Researcher: The target is an ATP-dependent DNA helicase, or possibly one domain of it: MAAFKTFLVETMIDNFMAKISSCQTIDGLEELEKYYDKRVKEVELKSSDDIAIRDALAGKRSEFEGDDEEQEEEF

The starting binder is an antibody Fv: VH: QVQLVQSGAEVKKPGASVKVSCKASGYTRTIYEINWVRQAPGQGLEWMGDINFKTDVTQYDKKFQGRVTMTRDTSISTAYMELSRLRSDDTAVYYCARSRWYGDDKRSFDVWGQGTTVTVSS VL: DIQMTQSPSFLSASVGDRVTITCRASQGINSLLAWYQQKPEKAPKRLIYAASNLASGVPSRFSGSGSGTEFTLTISSLQPEDFATYYCQQYERYPLTFGQGTKLEIK

Here is the predicted structure of the unmutated complex.
Amino acid sequence: MAAFKTFLVETMIDNFMAKISSCQTIDGLEELEKYYDKRVKEVELKSSDDIAIRDALAGKRSEFEGDDEEQEEEF
Amino acid sequence: QVQLVQSGAEVKKPGASVKVSCKASGYTRTIYEINWVRQAPGQGLEWMGDINFKTDVTQYDKKFQGRVTMTRDTSISTAYMELSRLRSDDTAVYYCARSRWYGDDKRSFDVWGQGTTVTVSS
Amino acid sequence: DIQMTQSPSFLSASVGDRVTITCRASQGINSLLAWYQQKPEKAPKRLIYAASNLASGVPSRFSGSGSGTEFTLTISSLQPEDFATYYCQQYERYPLTFGQGTKLEIK
């Protein structure tokens, strides 16, 4: 059961990464962001997979809007 | 630079509700979450839940589910936490804290509000 | 839930001392751990994220190390302004949890 569930989650991740890569609009990206945010709060992923997916979403957003740099006072 | 400014102190009776606001100032297009963390007098920090400010998706710690509601209003850059059916052991300082949604520091808190004291007394 | 246990709970040291605070996770959290400093009646401030990365503007006398279940925060040469309570926080999985804190007093 655990191995079968792990396999299903990995397949879903590969499919989702492909959807991010092929995304062509900001509206589409925002739908992917909301979908992922809900899913990751329902089904906890390995931290490395979560980081990779969020980096892909950030990279795609950068393609549409450019990078956002903010000056933060941390200490 | 981003700052989080919270609403003022509240005194409540048991059974009431409290709604604390957290206004973000400073420009950012970064996707972020607002977390709510409380600290009872003389005690440590306790995470209550978060809300993604862009997606509106929430997550609550089980101990607060059914009593807590986290919302946001993007037009005024403000997040809210409402805690209902208050009891004396809800007396605490309530903080909002920002986490970036991306990167290896996600779910850690890079900016904190000043805190809002909520006192629940008979 | 992942329980975070800090030691010591209380520490007294002199200016110039090297101070180490430890944090143990009840389950592996990889390197997804942050450290915070909280002064009396103030909000916490993030010192370290990802176990070892110094947050922007934090003095270089602060450093972090560890992975898995054992983590340390080190202050290489204690300064008077370092009097505070220190918390670790795991962010590998929900719910996000903190250690109980370490209160550091300067002799």

Where do they meet?

Modeller: The VH loops lie across a helical surface that includes target Glu33, Asp37, Lys41, Asp50 and Arg54. The target's acidic tail runs past CDR-H1 and ends against VL. Numbering is sequential along each chain and follows no antibody scheme. All structures and outcomes here are computed predictions, plausible but unverified by measurement.

Researcher: True or false: compared with the starting design, VH p.Asn52Arg changes binding very little.

Modeller: False; predicted binding deteriorates. VH Asn52, in CDR-H2, rests against target Asp37 and hydrogen-bonds to it. With arginine, no reliable pose emerges. Its charge should suit an aspartate, so the trouble may be its length. The starting design remains the parent sequence, on which mutants are built.

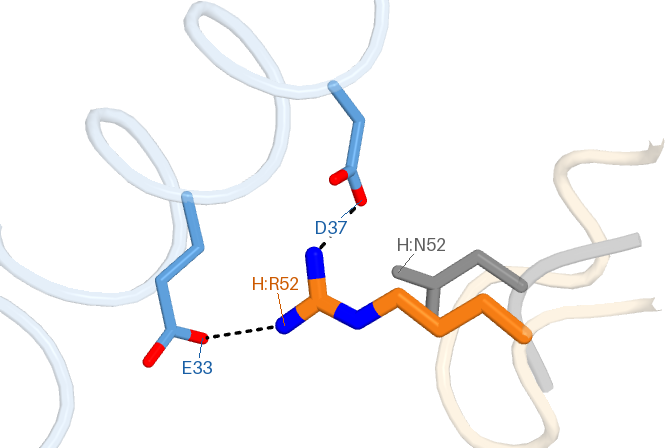
VH p.Asn52Arg beside target Glu33 and Asp37, with the old side chain gray, the new one orange and target residues blue. Throughout, dashed lines are the polar contacts of just the one model drawn; the description keeps to bonds found in a majority of the models.

Researcher: Tell me plainly whether VL p.Ser56Phe helps or harms binding.

Modeller: It helps, in the prediction. VL Ser56, in CDR-L2, has no lasting contact with the target. Phenylalanine lies against Glu72 and Glu74 in the target's tail, and its backbone hydrogen-bonds to that of target Phe75. VH Val2 also gains contact with target Glu70. The tail may settle better, though that need not depend on the ring itself. This mutant becomes the parent sequence.

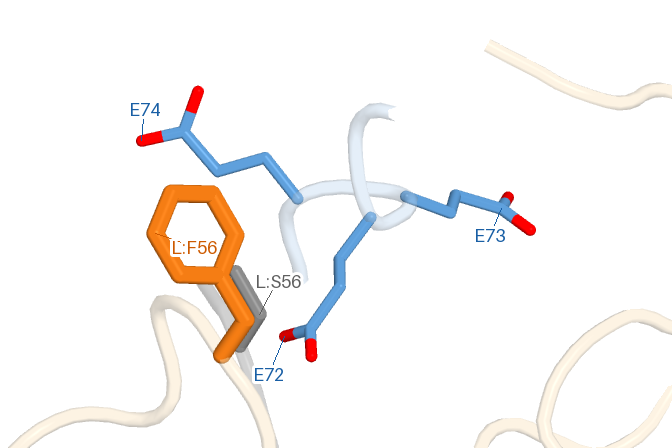
VL p.Ser56Phe with target Glu72, Glu73 and Glu74.

Researcher: Should VH p.Arg98Asn be considered a downgrade from the parent sequence?

Modeller: Yes, a large predicted downgrade. In the parent sequence, VH Arg98 of CDR-H3 forms a salt bridge with target Glu70. The mutant cannot be placed with confidence. Asparagine is shorter and neutral, so it probably removes an anchor for the acidic tail.

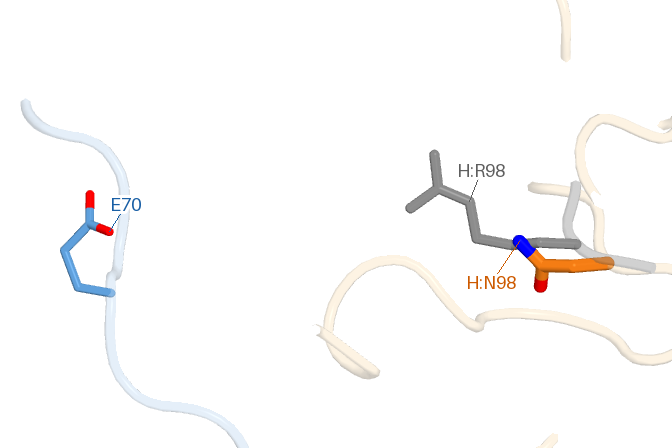
VH p.Arg98Asn with target Glu70.

Researcher: Could VH p.Trp101Tyr cost the binder some of its grip?

Modeller: Yes, the modelled grip loosens greatly. VH Trp101, in CDR-H3, nestles among target Glu33, Tyr36, Asp37, Arg54 and Leu57. Its side chain hydrogen-bonds to target Asp37, and its backbone to target Arg54. Tyrosine leaves the pose uncertain. Although aromatic, it presumably cannot reproduce the indole's broad surface and the placement of its hydrogen-bond donor.

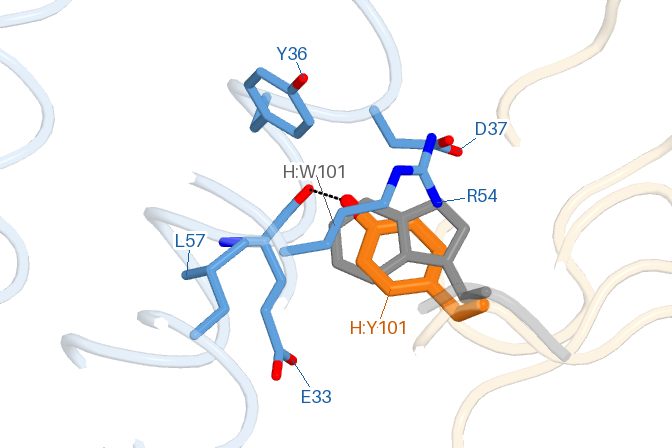
VH p.Trp101Tyr among target Glu33, Tyr36, Asp37, Arg54 and Leu57.

Researcher: True or false: VH p.Trp101Lys makes little difference to binding.

Modeller: False; computed binding deteriorates sharply, with no dependable pose. Lysine could in principle pair with target Glu33 or Asp37, but a thin, flexible chain offers little of tryptophan's packing. Both replacements suggest that this spot needs the indole's size and shape.

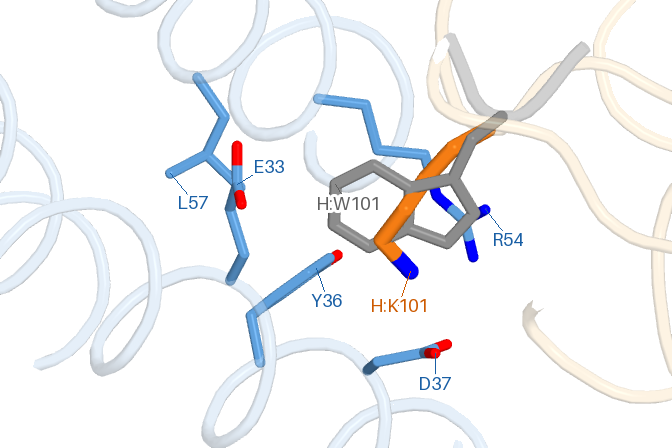
VH p.Trp101Lys laid onto the parent sequence's pose, with target Glu33, Tyr36, Asp37, Arg54 and Leu57.

Researcher: Does VH p.Glu33Tyr help or harm?

Modeller: It harms predicted binding badly. VH Glu33, in CDR-H1, sits near the like charge of target Asp37 but forms a salt bridge with target Lys41. Tyrosine yields no trustworthy arrangement. Losing the bridge and adding bulk probably outweigh any relief from repulsion.

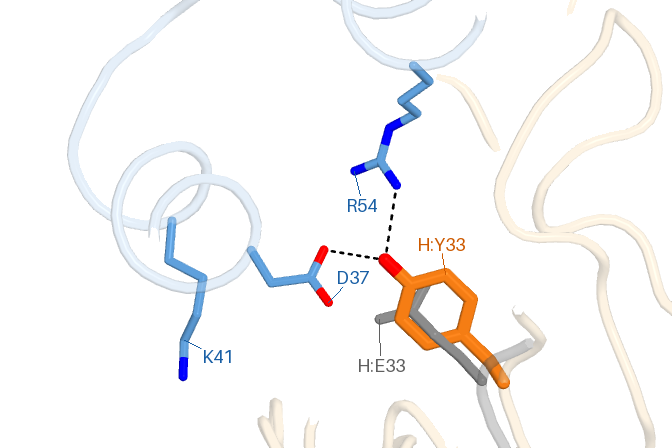
VH p.Glu33Tyr with target Asp37, Lys41 and Arg54.

Researcher: We would like to know whether VH p.Lys106Tyr is a downgrade.

Modeller: No, a large predicted upgrade. VH Lys106, in CDR-H3, lies against target Asp50, Ile51 and Arg54, forming a salt bridge with the aspartate. Tyrosine keeps those neighbours and replaces the bridge with a hydrogen bond. Its ring may pack better while sparing target Arg54 a nearby positive charge.

Elsewhere, VL Leu32 gains contact with target Ile51, while packing is lost between VH Val2 and target Glu70, VH Thr55 and target Asp37, and VL Tyr94 and target Lys41. The mutation joins VL p.Ser56Phe in the parent sequence.

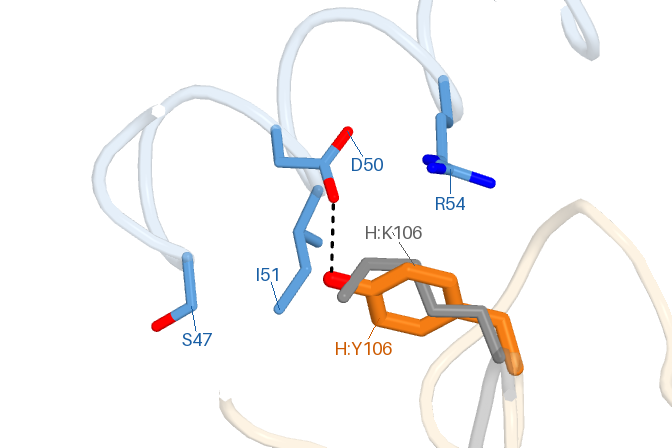
VH p.Lys106Tyr with target Ser47, Asp50, Ile51 and Arg54.

Researcher: Could VH p.Asn52Tyr weaken the binder's hold?

Modeller: Yes, the predicted hold weakens greatly. Tyrosine still touches target Asp37 but lacks asparagine's hydrogen bond. Target Lys41 loses its salt bridge to VH Glu33 and its hydrogen bond to the VH Val57 backbone, and VH Ile31 leaves target Glu33. VH Asp105 and VH Asp110 also end up near the like charge of target Glu72. As with arginine, a bulky residue here seems to disturb a closely fitted polar network.

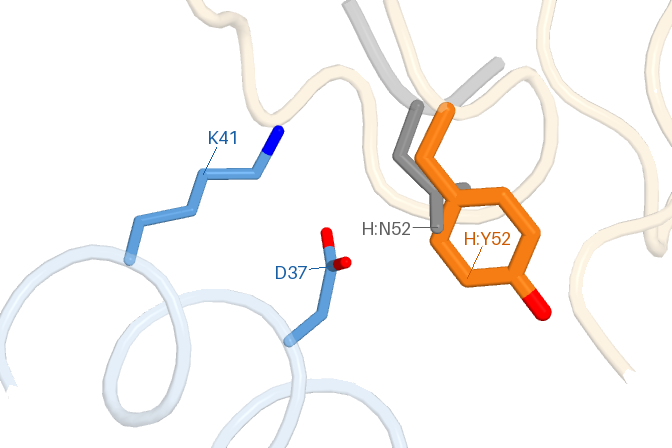
VH p.Asn52Tyr with target Asp37 and Lys41.

Researcher: True or false: VH p.Gln59Glu leaves binding much as it is.

Modeller: False; binding is expected to deteriorate. Either residue at this CDR-H2 position leans on target Lys41, but glutamate gains no salt bridge. VH Thr55 regains its packing against target Asp37. These contacts do not explain the decline.

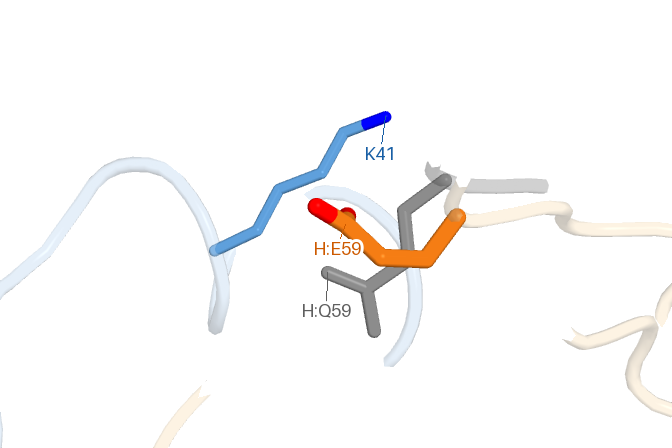
VH p.Gln59Glu with target Lys41.

Researcher: Plainly, is VH p.Thr30Gly helpful or harmful?

Modeller: Neither, really, as modelled. VH Thr30, in CDR-H1, hydrogen-bonds through its backbone to target Asp68, whereas glycine makes no persistent contact. That bond appears dispensable, perhaps because neighbouring VH residues also hold the aspartate. The parent sequence keeps threonine.

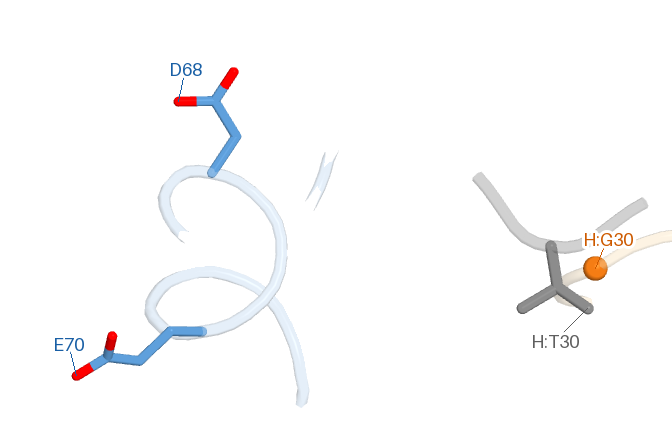
VH p.Thr30Gly with target Asp68 and Glu70.

Researcher: Should we regard VH p.Arg29Phe as a downgrade?

Modeller: Yes, a predicted downgrade. VH Arg29, in CDR-H1, hydrogen-bonds to the backbone of target Asp67. It also rests on target Asp68 and bonds to it through its own backbone. Phenylalanine keeps none of this, and VH Ile31 loses target Glu33, although VL Glu92 gains packing against target Ser47. A nonpolar ring seems a poor substitute for a donor that reaches the tail.

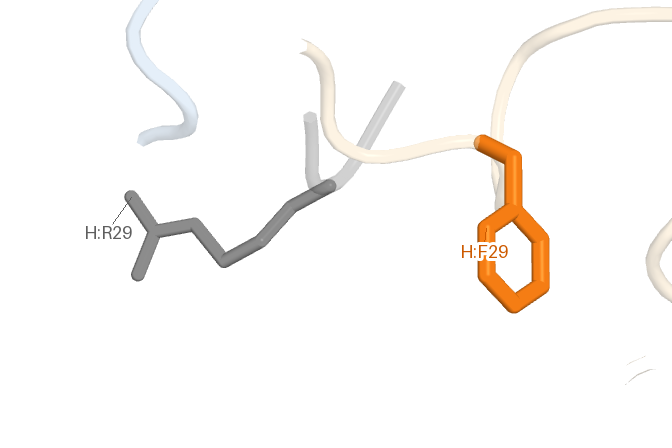
VH p.Arg29Phe, with the old binder laid onto the new pose and no target residue close enough to draw.

Researcher: Could VL p.Ser31Lys cost some grip?

Modeller: No, the computed grip stays as before. Neither serine nor lysine at this CDR-L1 position steadily engages the target. A positive charge apparently adds little without a partner, even against an acidic protein. The mutation is not carried forward.

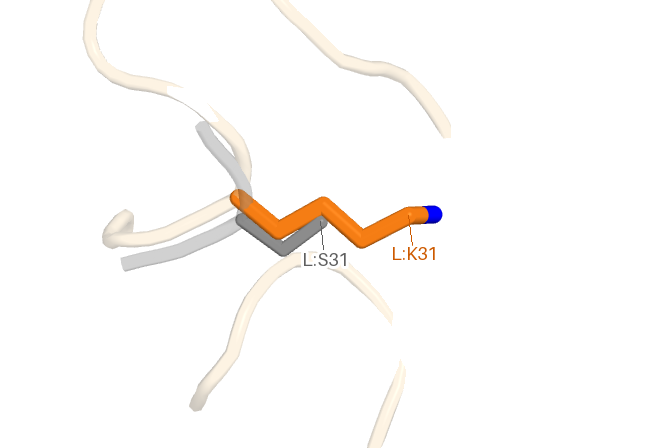
VL p.Ser31Lys, with no target residue near enough to show.

Researcher: True or false: compared with the parent sequence, VL p.Phe56Asp changes binding very little.

Modeller: True, according to the prediction. VL Phe56 now lies along target Glu72, Glu73 and Glu74. Aspartate has no stable contact, and VH Arg29 stops packing against target Asp68. The contacts do not explain why these losses are tolerated, but the result cautions against crediting the earlier gain to aromatic packing alone. Phenylalanine stays.

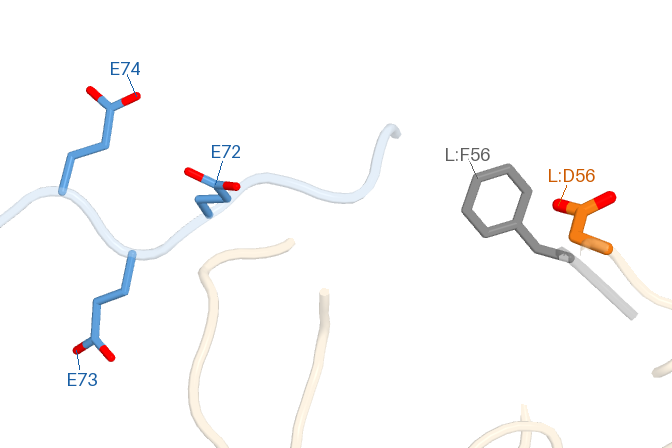
VL p.Phe56Asp with target Glu72, Glu73 and Glu74.

Researcher: Tell me whether VH p.Arg107Pro helps or harms.

Modeller: It harms modelled binding severely. VH Arg107, in CDR-H3, forms a salt bridge with target Asp50 despite the nearby positive charge of target Arg54. The proline mutant has no convincing pose. Proline removes the charge and restricts the backbone, and either change could unsettle the loop.

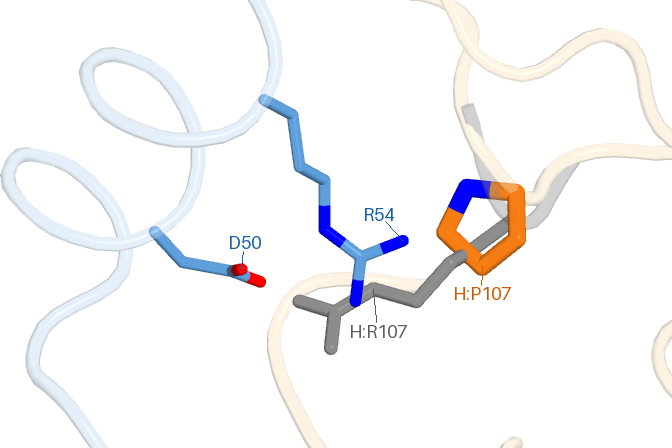
VH p.Arg107Pro laid onto the parent sequence's pose, with target Asp50 and Arg54.

Researcher: Would VH p.Lys54Asn count as a downgrade?

Modeller: No, essentially a lateral move in predicted binding. VH Lys54, in CDR-H2, forms a salt bridge with target Glu30 but also presses against the positively charged target Arg61. Asparagine engages neither, so the lost attraction and repulsion may cancel. VH Ile31 shifts from target Glu33 to target Arg61, VL Gln37 meets target Phe75, and the VL Phe56 backbone bonds to target Glu72, which may also compensate. The parent sequence is unchanged.

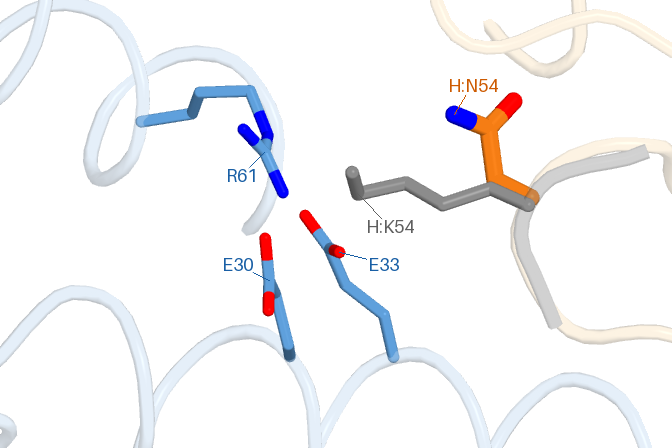
VH p.Lys54Asn with target Glu30, Glu33 and Arg61.

Researcher: Could VH p.Tyr106Trp loosen the grip?

Modeller: Yes, the predicted grip loosens. Tryptophan still covers target Asp50, Ile51 and Arg54, but the aspartate loses both tyrosine's hydrogen bond and its salt bridge with VH Arg107. Taken with lysine, this suggests that the site favors a neutral ring that can bond to target Asp50 without displacing a neighbour.

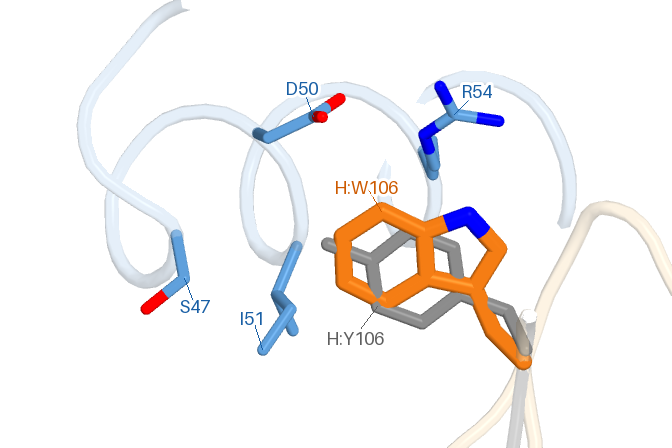
VH p.Tyr106Trp with target Ser47, Asp50, Ile51 and Arg54.

Researcher: Which design comes out best overall?

Modeller: The one carrying VL p.Ser56Phe + VH p.Lys106Tyr. It is predicted to bind far better than the starting design, and its interface is modelled with confidence. Its sequence is: VH: QVQLVQSGAEVKKPGASVKVSCKASGYTRTIYEINWVRQAPGQGLEWMGDINFKTDVTQYDKKFQGRVTMTRDTSISTAYMELSRLRSDDTAVYYCARSRWYGDDYRSFDVWGQGTTVTVSS VL: DIQMTQSPSFLSASVGDRVTITCRASQGINSLLAWYQQKPEKAPKRLIYAASNLAFGVPSRFSGSGSGTEFTLTISSLQPEDFATYYCQQYERYPLTFGQGTKLEIK

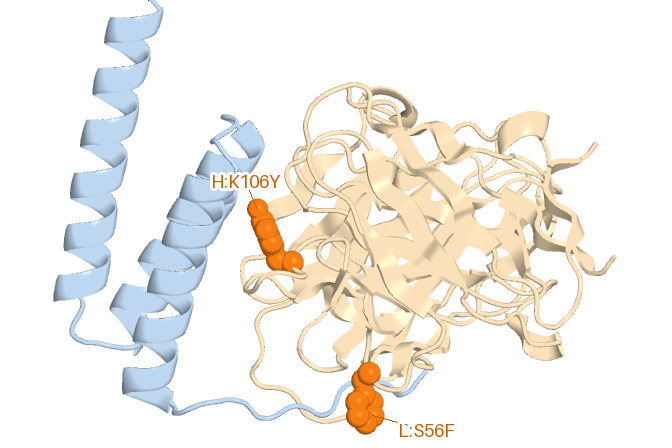
The whole final complex, with the target pale blue, the binder pale orange and the side chains from VL p.Ser56Phe + VH p.Lys106Tyr as orange spheres.

Researcher: What does this target want from a binder?

Modeller: The predictions favor CDR-H3 aromatics that both pack and hydrogen-bond: VH Trp101 at target Asp37, and VH Tyr106 at target Asp50. Around them, they favor a compact, polar VH Asn52, a neutral VH Gln59, and matched charges, with VH Glu33 facing target Lys41 and VH Arg107 facing target Asp50. The acidic tail appears to be held by VH Arg29 and VH Arg98.

At VL position 56, phenylalanine outperforms serine, though aspartate does about as well as phenylalanine in the later background. VH positions 30 and 54 and VL position 31 tolerate the replacements tried.

The predictions argue against bulk at VH position 52, proline at VH position 107, and removing the arginines that hold the tail. They also discourage assuming that a nearby opposite charge guarantees a salt bridge, or that aromatics are interchangeable: VH position 101 favors tryptophan over tyrosine, and VH position 106 favors the reverse.